# Exploring an antibody interface with a bacterial polyketide cyclase

Target, a bacterial polyketide cyclase: MTITTEKSKEIVLAFYERYNARDVEGAVSYLGETYMQHNPWVTDGPEGFRRFVTFLRDNFPDGRNEVKRVIAEHDIVCLHVHSRRVPGETGRAIMDVFRVDERGKIVEHWDVIQAIPDNIYPPVNDNGYF

Starting antibody Fv: VH: DVQLQESGPSLVKPSQTLSLTCSVTGDSSILSVWSWIRKFPGNRLEYMGYVIFPVETYYNPSLKSRISITRDTSKNQYYLDLNSVTTEDTATYYCANYTGRYWGQGTLVTVSA VL: DIVLTQSPATLSVTPGNSVSLSCRASQSIENLLHWYQQKSHESPRLLIKYASERLSGIPSRFRGRGRGTRFRLSINSVETEDFGMYFCQQAYSSNRTFGGGTKLEIK

The predicted pose of the binder on its target:
């Protein structure tokens, strides 16, 4: 049975809201037991994610992750995110990609992270990163 | 219980690289955020920067790309390299976690000919 | 850069009296302001985080308040172990600047 695009999107956005709020157990509750992590710096499974969000809650409780765009196809959801760990930083452009299984659990994650420079070179256009 | 300990030379000549080590015990978390702070003569504190595992760093712009903060997870150690030092870099150097709960004892580094 | 201006530079007080230390930010930093104590030959010690939250083990005579650009640290009934330097630090930006400090000394 294949999960619908609309359901996958709903699940991932609800999960991301808990993650943004640093609601550790609330966010973890969306994960499957086999949550496969492709960020090489976070271990597989719900426990790896729990440690990561706990770290964010403890060190960067005022961080802000603003979802700019959502692209979804069946069981894959991609979030385009402006992430700031403290309110006054320029932050990072992140693509967070998730796969949702037929039970509605998030079972796989990839990310691409680009720092937004604040003083290195003038850009060759003035459109920003978002 | 977390403990931090700075180590390195106490005297460095101008134009050389100042290299310090922060050794951490009681916390082996790979996701820890570790900072370097220095205190100048006259009691002025300067936040130098931090590293978040694995590659995310922040550096104080005033250090003009002279600074590098790195880590060795197998040794639970964090490193400060400050290139092209001058006498203005004479200070007591501290490592601390990001939240400021845990600090090393500090190490005085004098830059002089 | 966010500049923190601490005043006064030096505060002389007789033990038992109360004092108030000021920290002013060059722009709003919300409540993201921390207070440190540093005694001679010691490392800085975090007293108060987020303008008003005392850390575990910090005596209740230390009280922080403020939001935006103006912050104060009060010490009710100063004790002899309270003498030393006090620094504010902002955590609103990645460049976590410190104030210039206030020296609390015996009158």
């Amino acid at each position: 049975m294949t999960i619908t695009t609309e359901k996958s999107k709903e699940i991932v956005l609800a999960f991301y809201e808990r993650y943004n709020a640093r609601d550790v157990e609330g966010a973890v509750s969306y994960l499957g037991e086999t949550y496969m992590q492709h960020n090489p710096w976070v271990t597989d499974g719900p426990e790896g994610f729990r440690r990561f969000v706990t770290f964010l809650r403890d060190n960067f409780p005022d961080g802000r992750n603003e979802v700019k765009r959502v692209i979804a196809e069946h069981d894959i959801v991609c979030l385009h995110v402006h992430s700031r760990r403290v309110p006054g930083e320029t932050g990072r452009a992140i693509m967070d990609v998730f796969r949702v299984d037929e039970r509605g659990k998030i079972v796989e994650h990839w990310d691409v992270i680009q720092a937004i420079p604040d003083n290195i070179y003038p850009p060759v256009n003035d459109n920003g990163y978002f | 219980d977390v403990q931090l300990q700075e180590s390195g030379p106490s005297l460095v000549k101008p134009s050389q690289t100042l290299s310090l080590t922060c050794s951490v015990t009681g916390d082996s978390s790979i996701l820890s955020v570790w900072s370097w702070i220095r205190k100048f003569p006259g009691n002025r504190l300067e936040y130098m920067g931090y590293v978040i595992f694995p590659v995310e760093t922040y550096y104080n712009p005033s250090l003009k790309s002279r600074i590098s903060i790195t880590r060795d997870t197998s040794k639970n150690q964090y490193y400060l390299d400050l290139n092209s030092v001058t006498t203005e870099d004479t200070a007591t150097y501290y490592c601390a976690n990001y939240t400021g709960r845990y600090w090393g004892q500090g190490t005085l580094v004098t830059v002089s000919a | 850069d966010i500049v923190l201006t601490q005043s006064p530079a030096t505060l002389s007080v007789t033990p038992g009296n109360s004092v108030s230390l000021s920290c002013r930010a060059s722009q709003s930093i919300e409540n993201l302001l921390h207070w440190y104590q540093q005694k001679s030959h010691e490392s800085p010690r975090l007293l108060i985080k987020y303008a008003s939250e005392r850390l575990s083990g910090i005596p209740s005579r230390f009280r922080g308040r403020g939001r935006g650009t103006r912050f104060r640290l009060s010490i009710n009934s100063v004790e002899t172990e309270d003498f030393g330097m006090y620094f504010c630090q902002q955590a609103y930006s990645s460049n976590r600047t410190f104030g210039g400090g206030t020296k609390l000394e015996i009158k």

The site combined a helical stretch of the target, bearing Arg51, Phe52, Phe55 and Asn59, with loops around Trp41, Phe60 and Arg85 to Glu89. The heavy chain (HC) faced the aromatic portion, while the light chain (LC) lay against Asp62 and Pro87 to Glu89. Residues marked HC or LC are the antibody's, numbered sequentially along each chain; unmarked residues are the target's.

Every structure and outcome here was computed, and none was measured. Each mutant was built on and compared with the reference, the best design up to that point.

## Mutant 1: HC V33W/I52L/E56Y/Y98T

HC Val33, Ile52 and Tyr98 surrounded Phe60, and HC Glu56 formed salt bridges with Arg85 and Arg92. The combination was predicted to be strongly deleterious. No reliable complex emerged, so reshaped packing and lost charge pairing were both plausible causes.

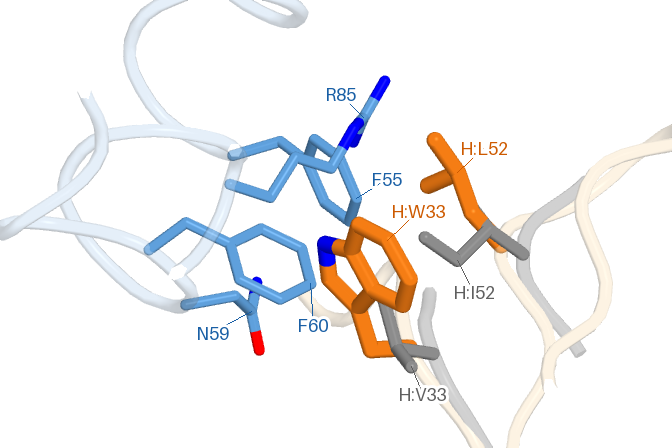
HC V33W/I52L overlaid on the earlier pose near Phe55, Asn59, Phe60 and Arg85, with old side chains gray, new ones orange and target residues blue. In every panel, a dashed line is a polar contact in that particular model; the description keeps to bonds found in a majority of the models.

## Mutant 2: HC Y98W

HC Tyr98, in CDR-H3, rested against Asn59 and Phe60. This edit alone was predicted to be severely deleterious, leaving the binding mode uncertain. Aromatic character was evidently not enough; the larger indole may not have fitted.

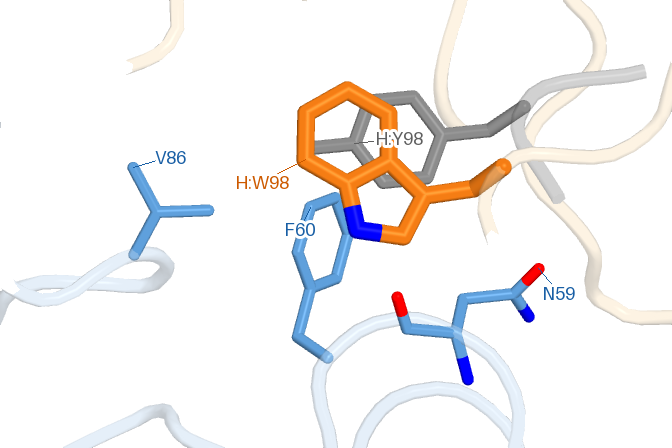
HC Y98W beside Asn59, Phe60 and Val86.

## Mutant 3: HC L31I/P54R/Y98F and LC S94F

HC Leu31 met Arg51, Phe52 and Phe55, HC Pro54 met Trp41, and HC Tyr98 met Asn59 and Phe60. LC Ser94 hydrogen-bonded to Glu89. The predicted effect was strongly deleterious. Without a dependable pose, no single edit could be blamed.

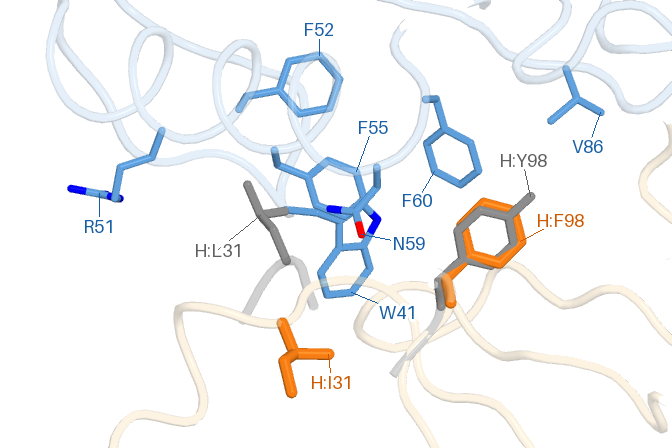
HC Y98F/L31I overlaid on the earlier pose near Arg51, Phe52, Phe55, Asn59 and Phe60.

## Mutant 4: HC L31P/S32T/Y98K and LC L32M

These edits replaced HC Leu31 and Tyr98 on the aromatic patch, HC Ser32 at the edge of Phe55, and LC Leu32 against Asp62 and Pro87. Together they were predicted to be highly deleterious. The antibody could not be placed reliably, perhaps because proline constrained CDR-H1 or lysine brought charge against Phe60.

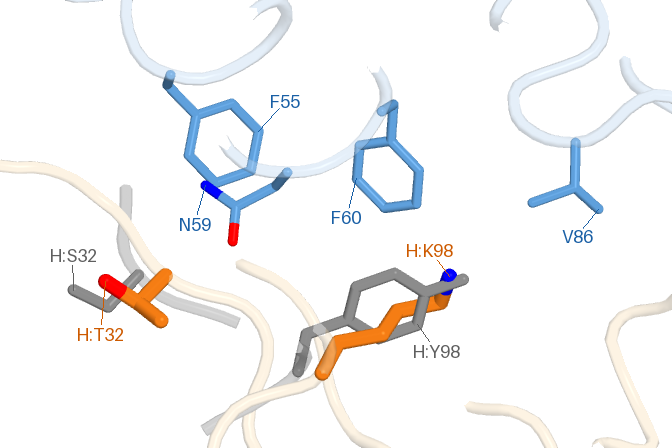
HC Y98K/S32T near Phe55, Asn59 and Phe60.

## Mutant 5: HC P54L

HC Pro54, in CDR-H2, lay against Trp41. Leucine was predicted to be beneficial, and this mutant became the reference. It kept the Trp41 contact, while neighbouring HC Phe53 gained one with Phe55. Removing proline's constraint may have let the loop settle onto the aromatic patch.

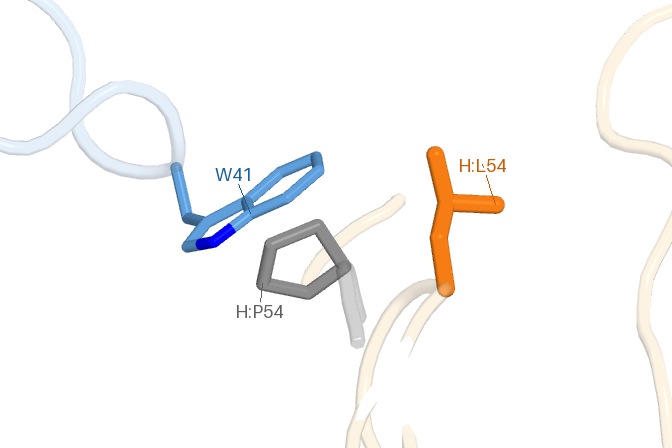
HC P54L beside Trp41.

## Mutant 6: LC S94R

LC Ser94, in CDR-L3, hydrogen-bonded to Glu89. The edit was predicted to be neutral and was not kept. Arginine lay along Glu89 and formed a salt bridge with Asp118, but HC Glu56 lost its bridge to Arg92, possibly cancelling the gain.

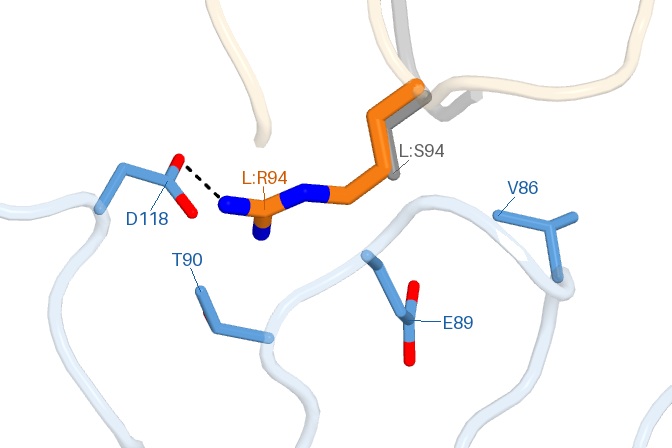
LC S94R near Glu89 and Asp118.

## Mutant 7: HC T99E

HC Thr99, in CDR-H3, contacted Asn59. Glutamate was predicted to be deleterious. It made no persistent target contact, and its charge may have been unwelcome near Asp58.

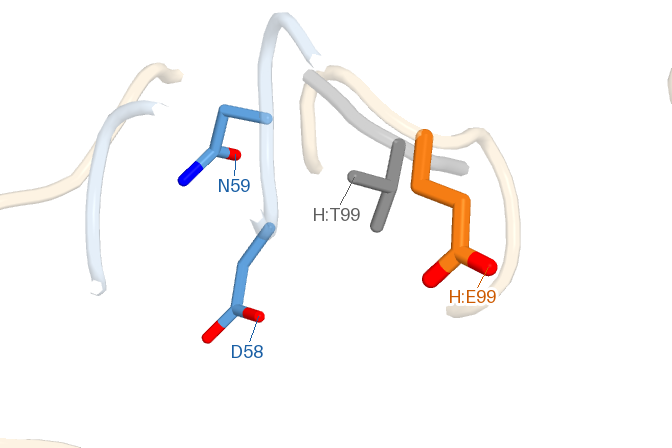
HC T99E near Asp58 and Asn59.

## Mutant 8: HC L31K and LC E30K/A91F/Y92S

HC Leu31 sat against Arg51, Phe52 and Phe55. LC Glu30 grazed Arg64 and Pro87, LC Ala91 grazed Val86, and LC Tyr92 covered Pro87 and Gly88. A strongly deleterious effect was predicted, with no trustworthy pose. Placing lysines near target arginines and removing an aromatic ring could each have contributed.

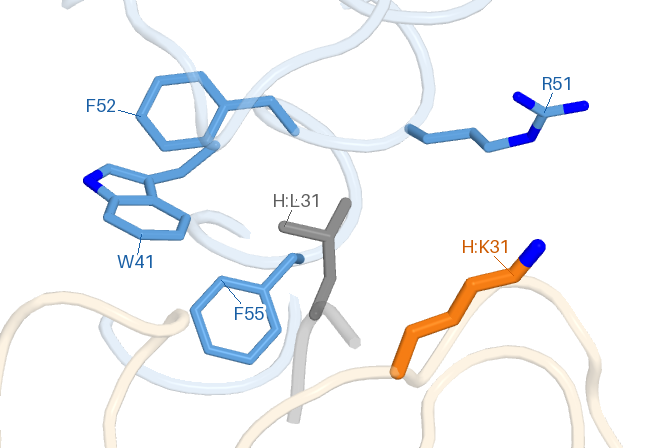
HC L31K near Trp41, Arg51, Phe52 and Phe55.

## Mutant 9: HC S32V/Y98E and LC Y50I/S93I

Besides HC Tyr98 on Asn59 and Phe60, this set changed marginal contacts: HC Ser32 with Phe55, LC Tyr50 with Pro61 and Asp62, and LC Ser93 with Val86. It was predicted to be severely deleterious. The complex was poorly defined; a carboxylate facing Phe60 was one suspect among several.

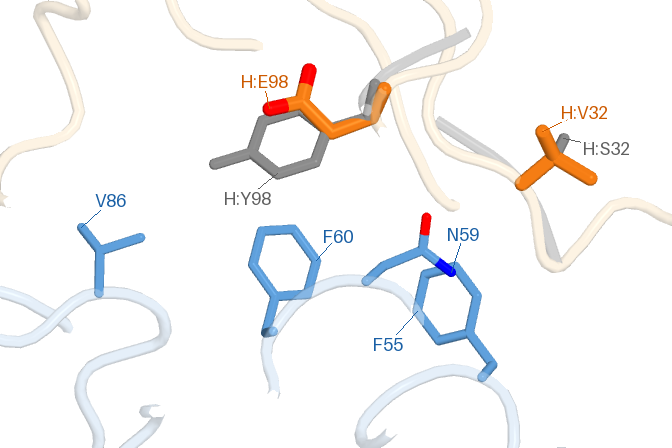
HC Y98E/S32V near Phe55, Asn59 and Phe60.

## Mutant 10: LC Y92F

LC Tyr92 lay over Pro87 and Gly88, with a backbone-to-backbone hydrogen bond to Gly88. Removing its hydroxyl was predicted to be neutral, so the reference stood. Phenylalanine preserved these interactions, suggesting that the ring and main chain did the work.

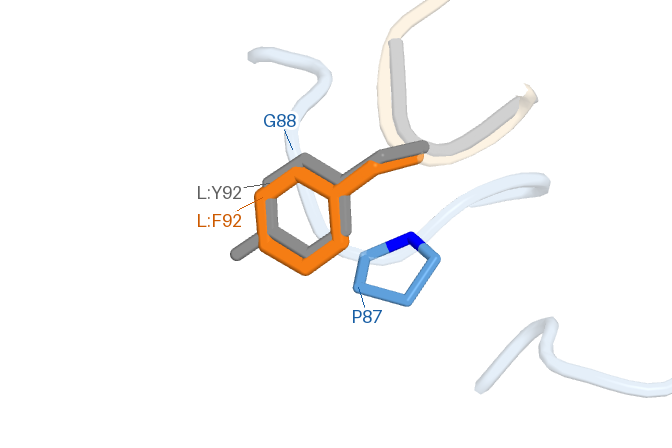
LC Y92F against Pro87 and Gly88.

## Mutant 11: LC S93T

LC Ser93 only brushed Val86. Predicted to be beneficial, the threonine variant became the reference. The new side chain contacted Gly88, its extra methyl group probably improving the fit where glycine left room for a close approach.

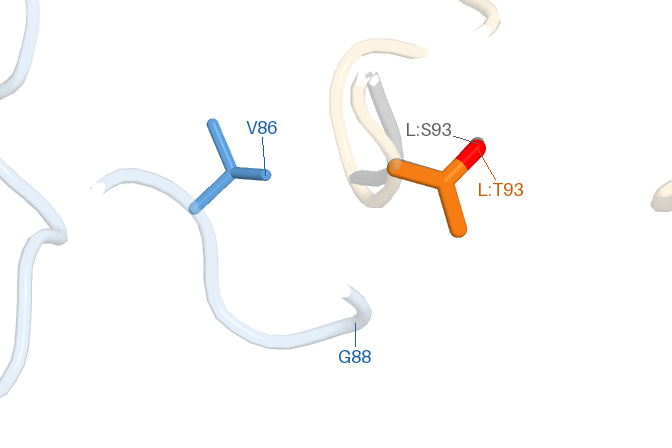
LC S93T near Val86 and Gly88.

## Mutant 12: HC V55F

HC Val55, in CDR-H2, had no lasting target contact. The predicted effect was neutral, and the edit was set aside. The new ring reached Trp41, but the contacts did not explain why this brought no gain.

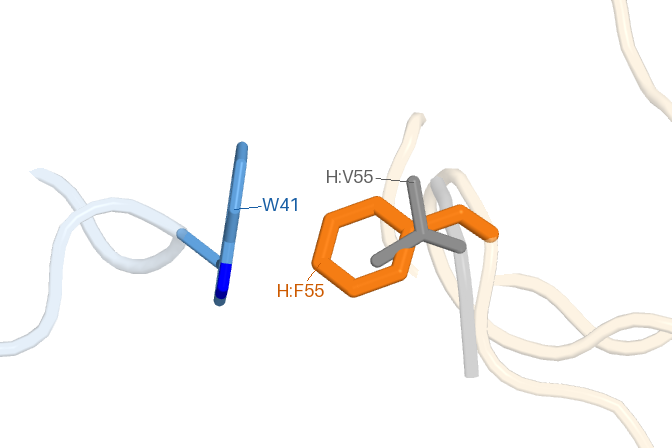
HC V55F beside Trp41.

## Mutant 13: HC S32P/V33I/F53L and LC Y92F

HC Ser32 skimmed Phe55, HC Val33 met Phe55 and Phe60, and HC Phe53 met Trp41, Phe52 and Phe55. LC Tyr92 covered Pro87 and Gly88. The set was predicted to be strongly deleterious.

HC Pro32 engaged Phe55, HC Ile33 added Asn59 and HC Val55 reached Trp41. However, HC Leu53 only grazed Trp41, and HC Leu31 lost Arg51, Phe52 and Phe55. LC Phe92 kept its contacts, pointing to the heavy chain as the likely cause.

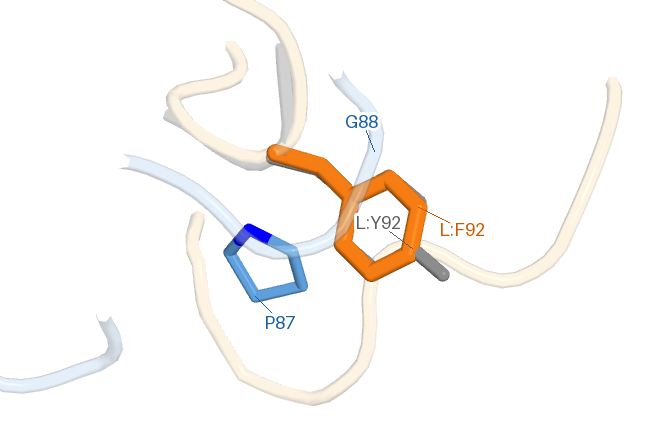
LC Y92F beside Pro87 and Gly88.

## Mutant 14: HC S32L

HC Ser32, in CDR-H1, made only glancing contact with Phe55. Leucine was predicted to be highly deleterious. It merely brushed Phe55 and Asn59, and although HC Val55 reached Trp41, HC Leu31 again lost its helix contacts. The added bulk probably displaced the loop, so a residue with little contact of its own could still govern its neighbour's.

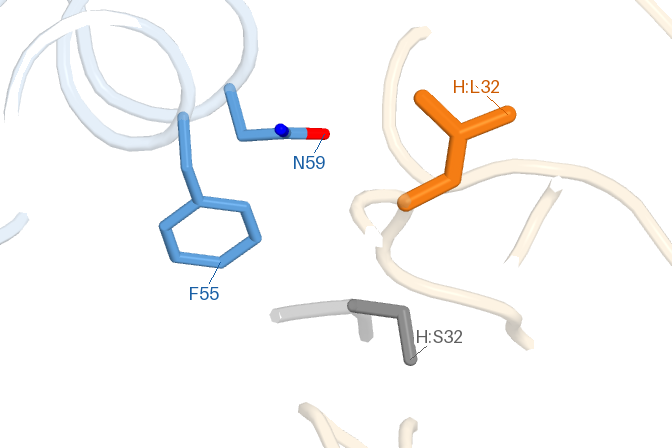
HC S32L near Phe55 and Asn59.

## Mutant 15: HC L31M/L54W/V55F and LC S94R

HC Leu31 contacted Arg51, Phe52 and Phe55, HC Leu54 contacted Trp41, HC Val55 had no steady partner, and LC Ser94 hydrogen-bonded to Glu89. This combination was predicted to be beneficial and became the reference.

HC Met31 retained the helix contacts. HC Trp54 spanned Trp41, Phe52, Phe55 and Arg85, while HC Ile52 gave up the latter two, and HC Phe55 joined in against Trp41. LC Arg94 formed salt bridges with Glu89 and Asp118, and LC Tyr50 gained a hydrogen bond to Asp62. The broad indole was an attractive explanation, since HC V55F and LC S94R had each been neutral alone, but the edits may have cooperated.

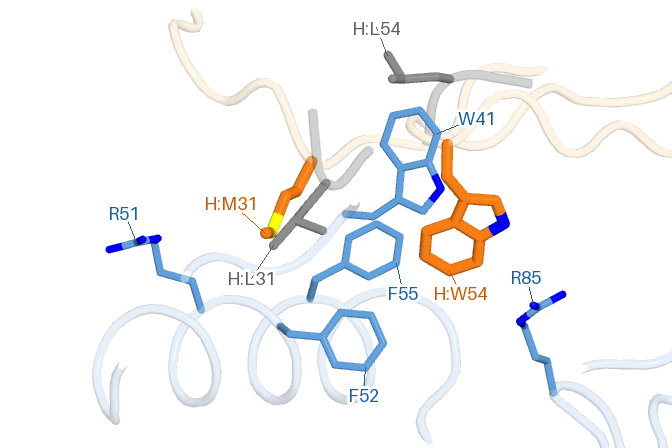
HC L31M/L54W among Trp41, Arg51, Phe52, Phe55 and Arg85.

## Mutant 16: HC F55G/Y98S and LC Y50F/Y92F

HC Phe55 touched Trp41, and HC Tyr98 touched Asn59 and Phe60. LC Tyr50 met Pro61 and hydrogen-bonded to Asp62, while LC Tyr92 held Pro87 and Gly88. The prediction was strongly deleterious.

HC Gly55 lost contact, and HC Ser98 only grazed Asn59. LC Phe50 met Asp58 and Pro61 but could not hydrogen-bond to Asp62, and LC Phe92 lost Gly88. Other light-chain contacts disappeared as the heavy chain gained a few, suggesting that the antibody had shifted after losing aromatic and polar anchors.

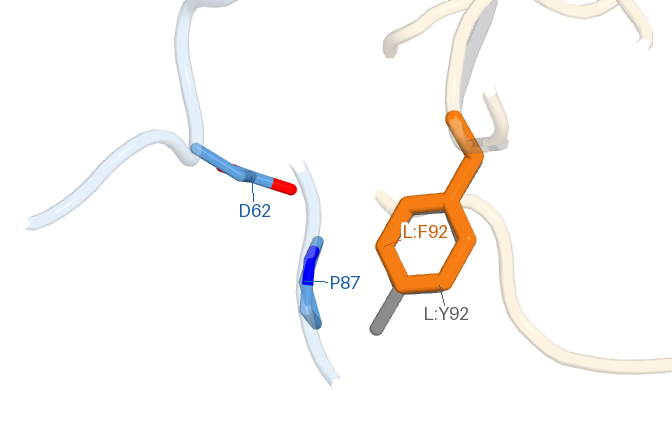
LC Y92F near Asp62 and Pro87, with the earlier antibody overlaid on the new pose.

## What the target wants from a binder

Mutant 15 was the best design overall, carrying HC L31M/P54W/V55F and LC S93T/S94R. It was predicted to be far better than the start, with a confidently modelled interface.

Final sequence: VH: DVQLQESGPSLVKPSQTLSLTCSVTGDSSIMSVWSWIRKFPGNRLEYMGYVIFWFETYYNPSLKSRISITRDTSKNQYYLDLNSVTTEDTATYYCANYTGRYWGQGTLVTVSA VL: DIVLTQSPATLSVTPGNSVSLSCRASQSIENLLHWYQQKSHESPRLLIKYASERLSGIPSRFRGRGRGTRFRLSINSVETEDFGMYFCQQAYTRNRTFGGGTKLEIK

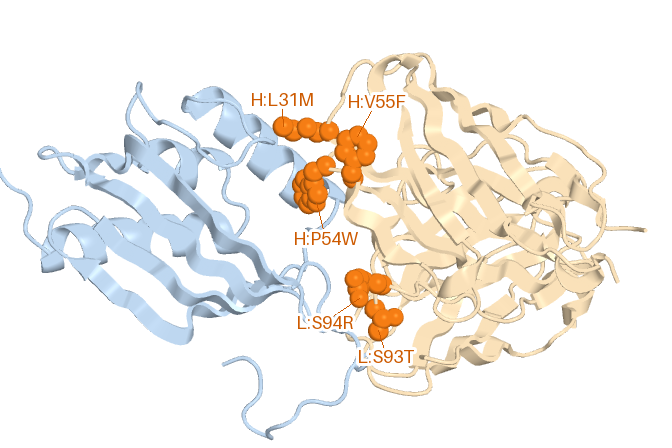
The final complex, with the target pale blue, the antibody pale orange and side chains differing from the start as orange spheres.

The predictions favored hydrophobic coverage of Trp41, Phe52, Phe55 and Phe60. That meant leucine or methionine at HC 31, a large nonpolar side chain at HC 54, and retention of HC Val33, Ile52, Phe53 and Tyr98. Every mutant lacking HC Tyr98 fared far worse, although only tryptophan was tested alone.

Around that core, the favored design placed an aromatic ring at LC 92 over Pro87, with its backbone bonded to Gly88, and threonine at LC 93. HC Glu56 paired with Arg85, LC Tyr50 with Asp62, and LC Arg94 with Glu89 and Asp118, though that arginine gave no gain alone. The predictions argued against bulk at HC 32, an acid at HC 99, and any trade that gained peripheral contacts while pulling HC 31 off the helix.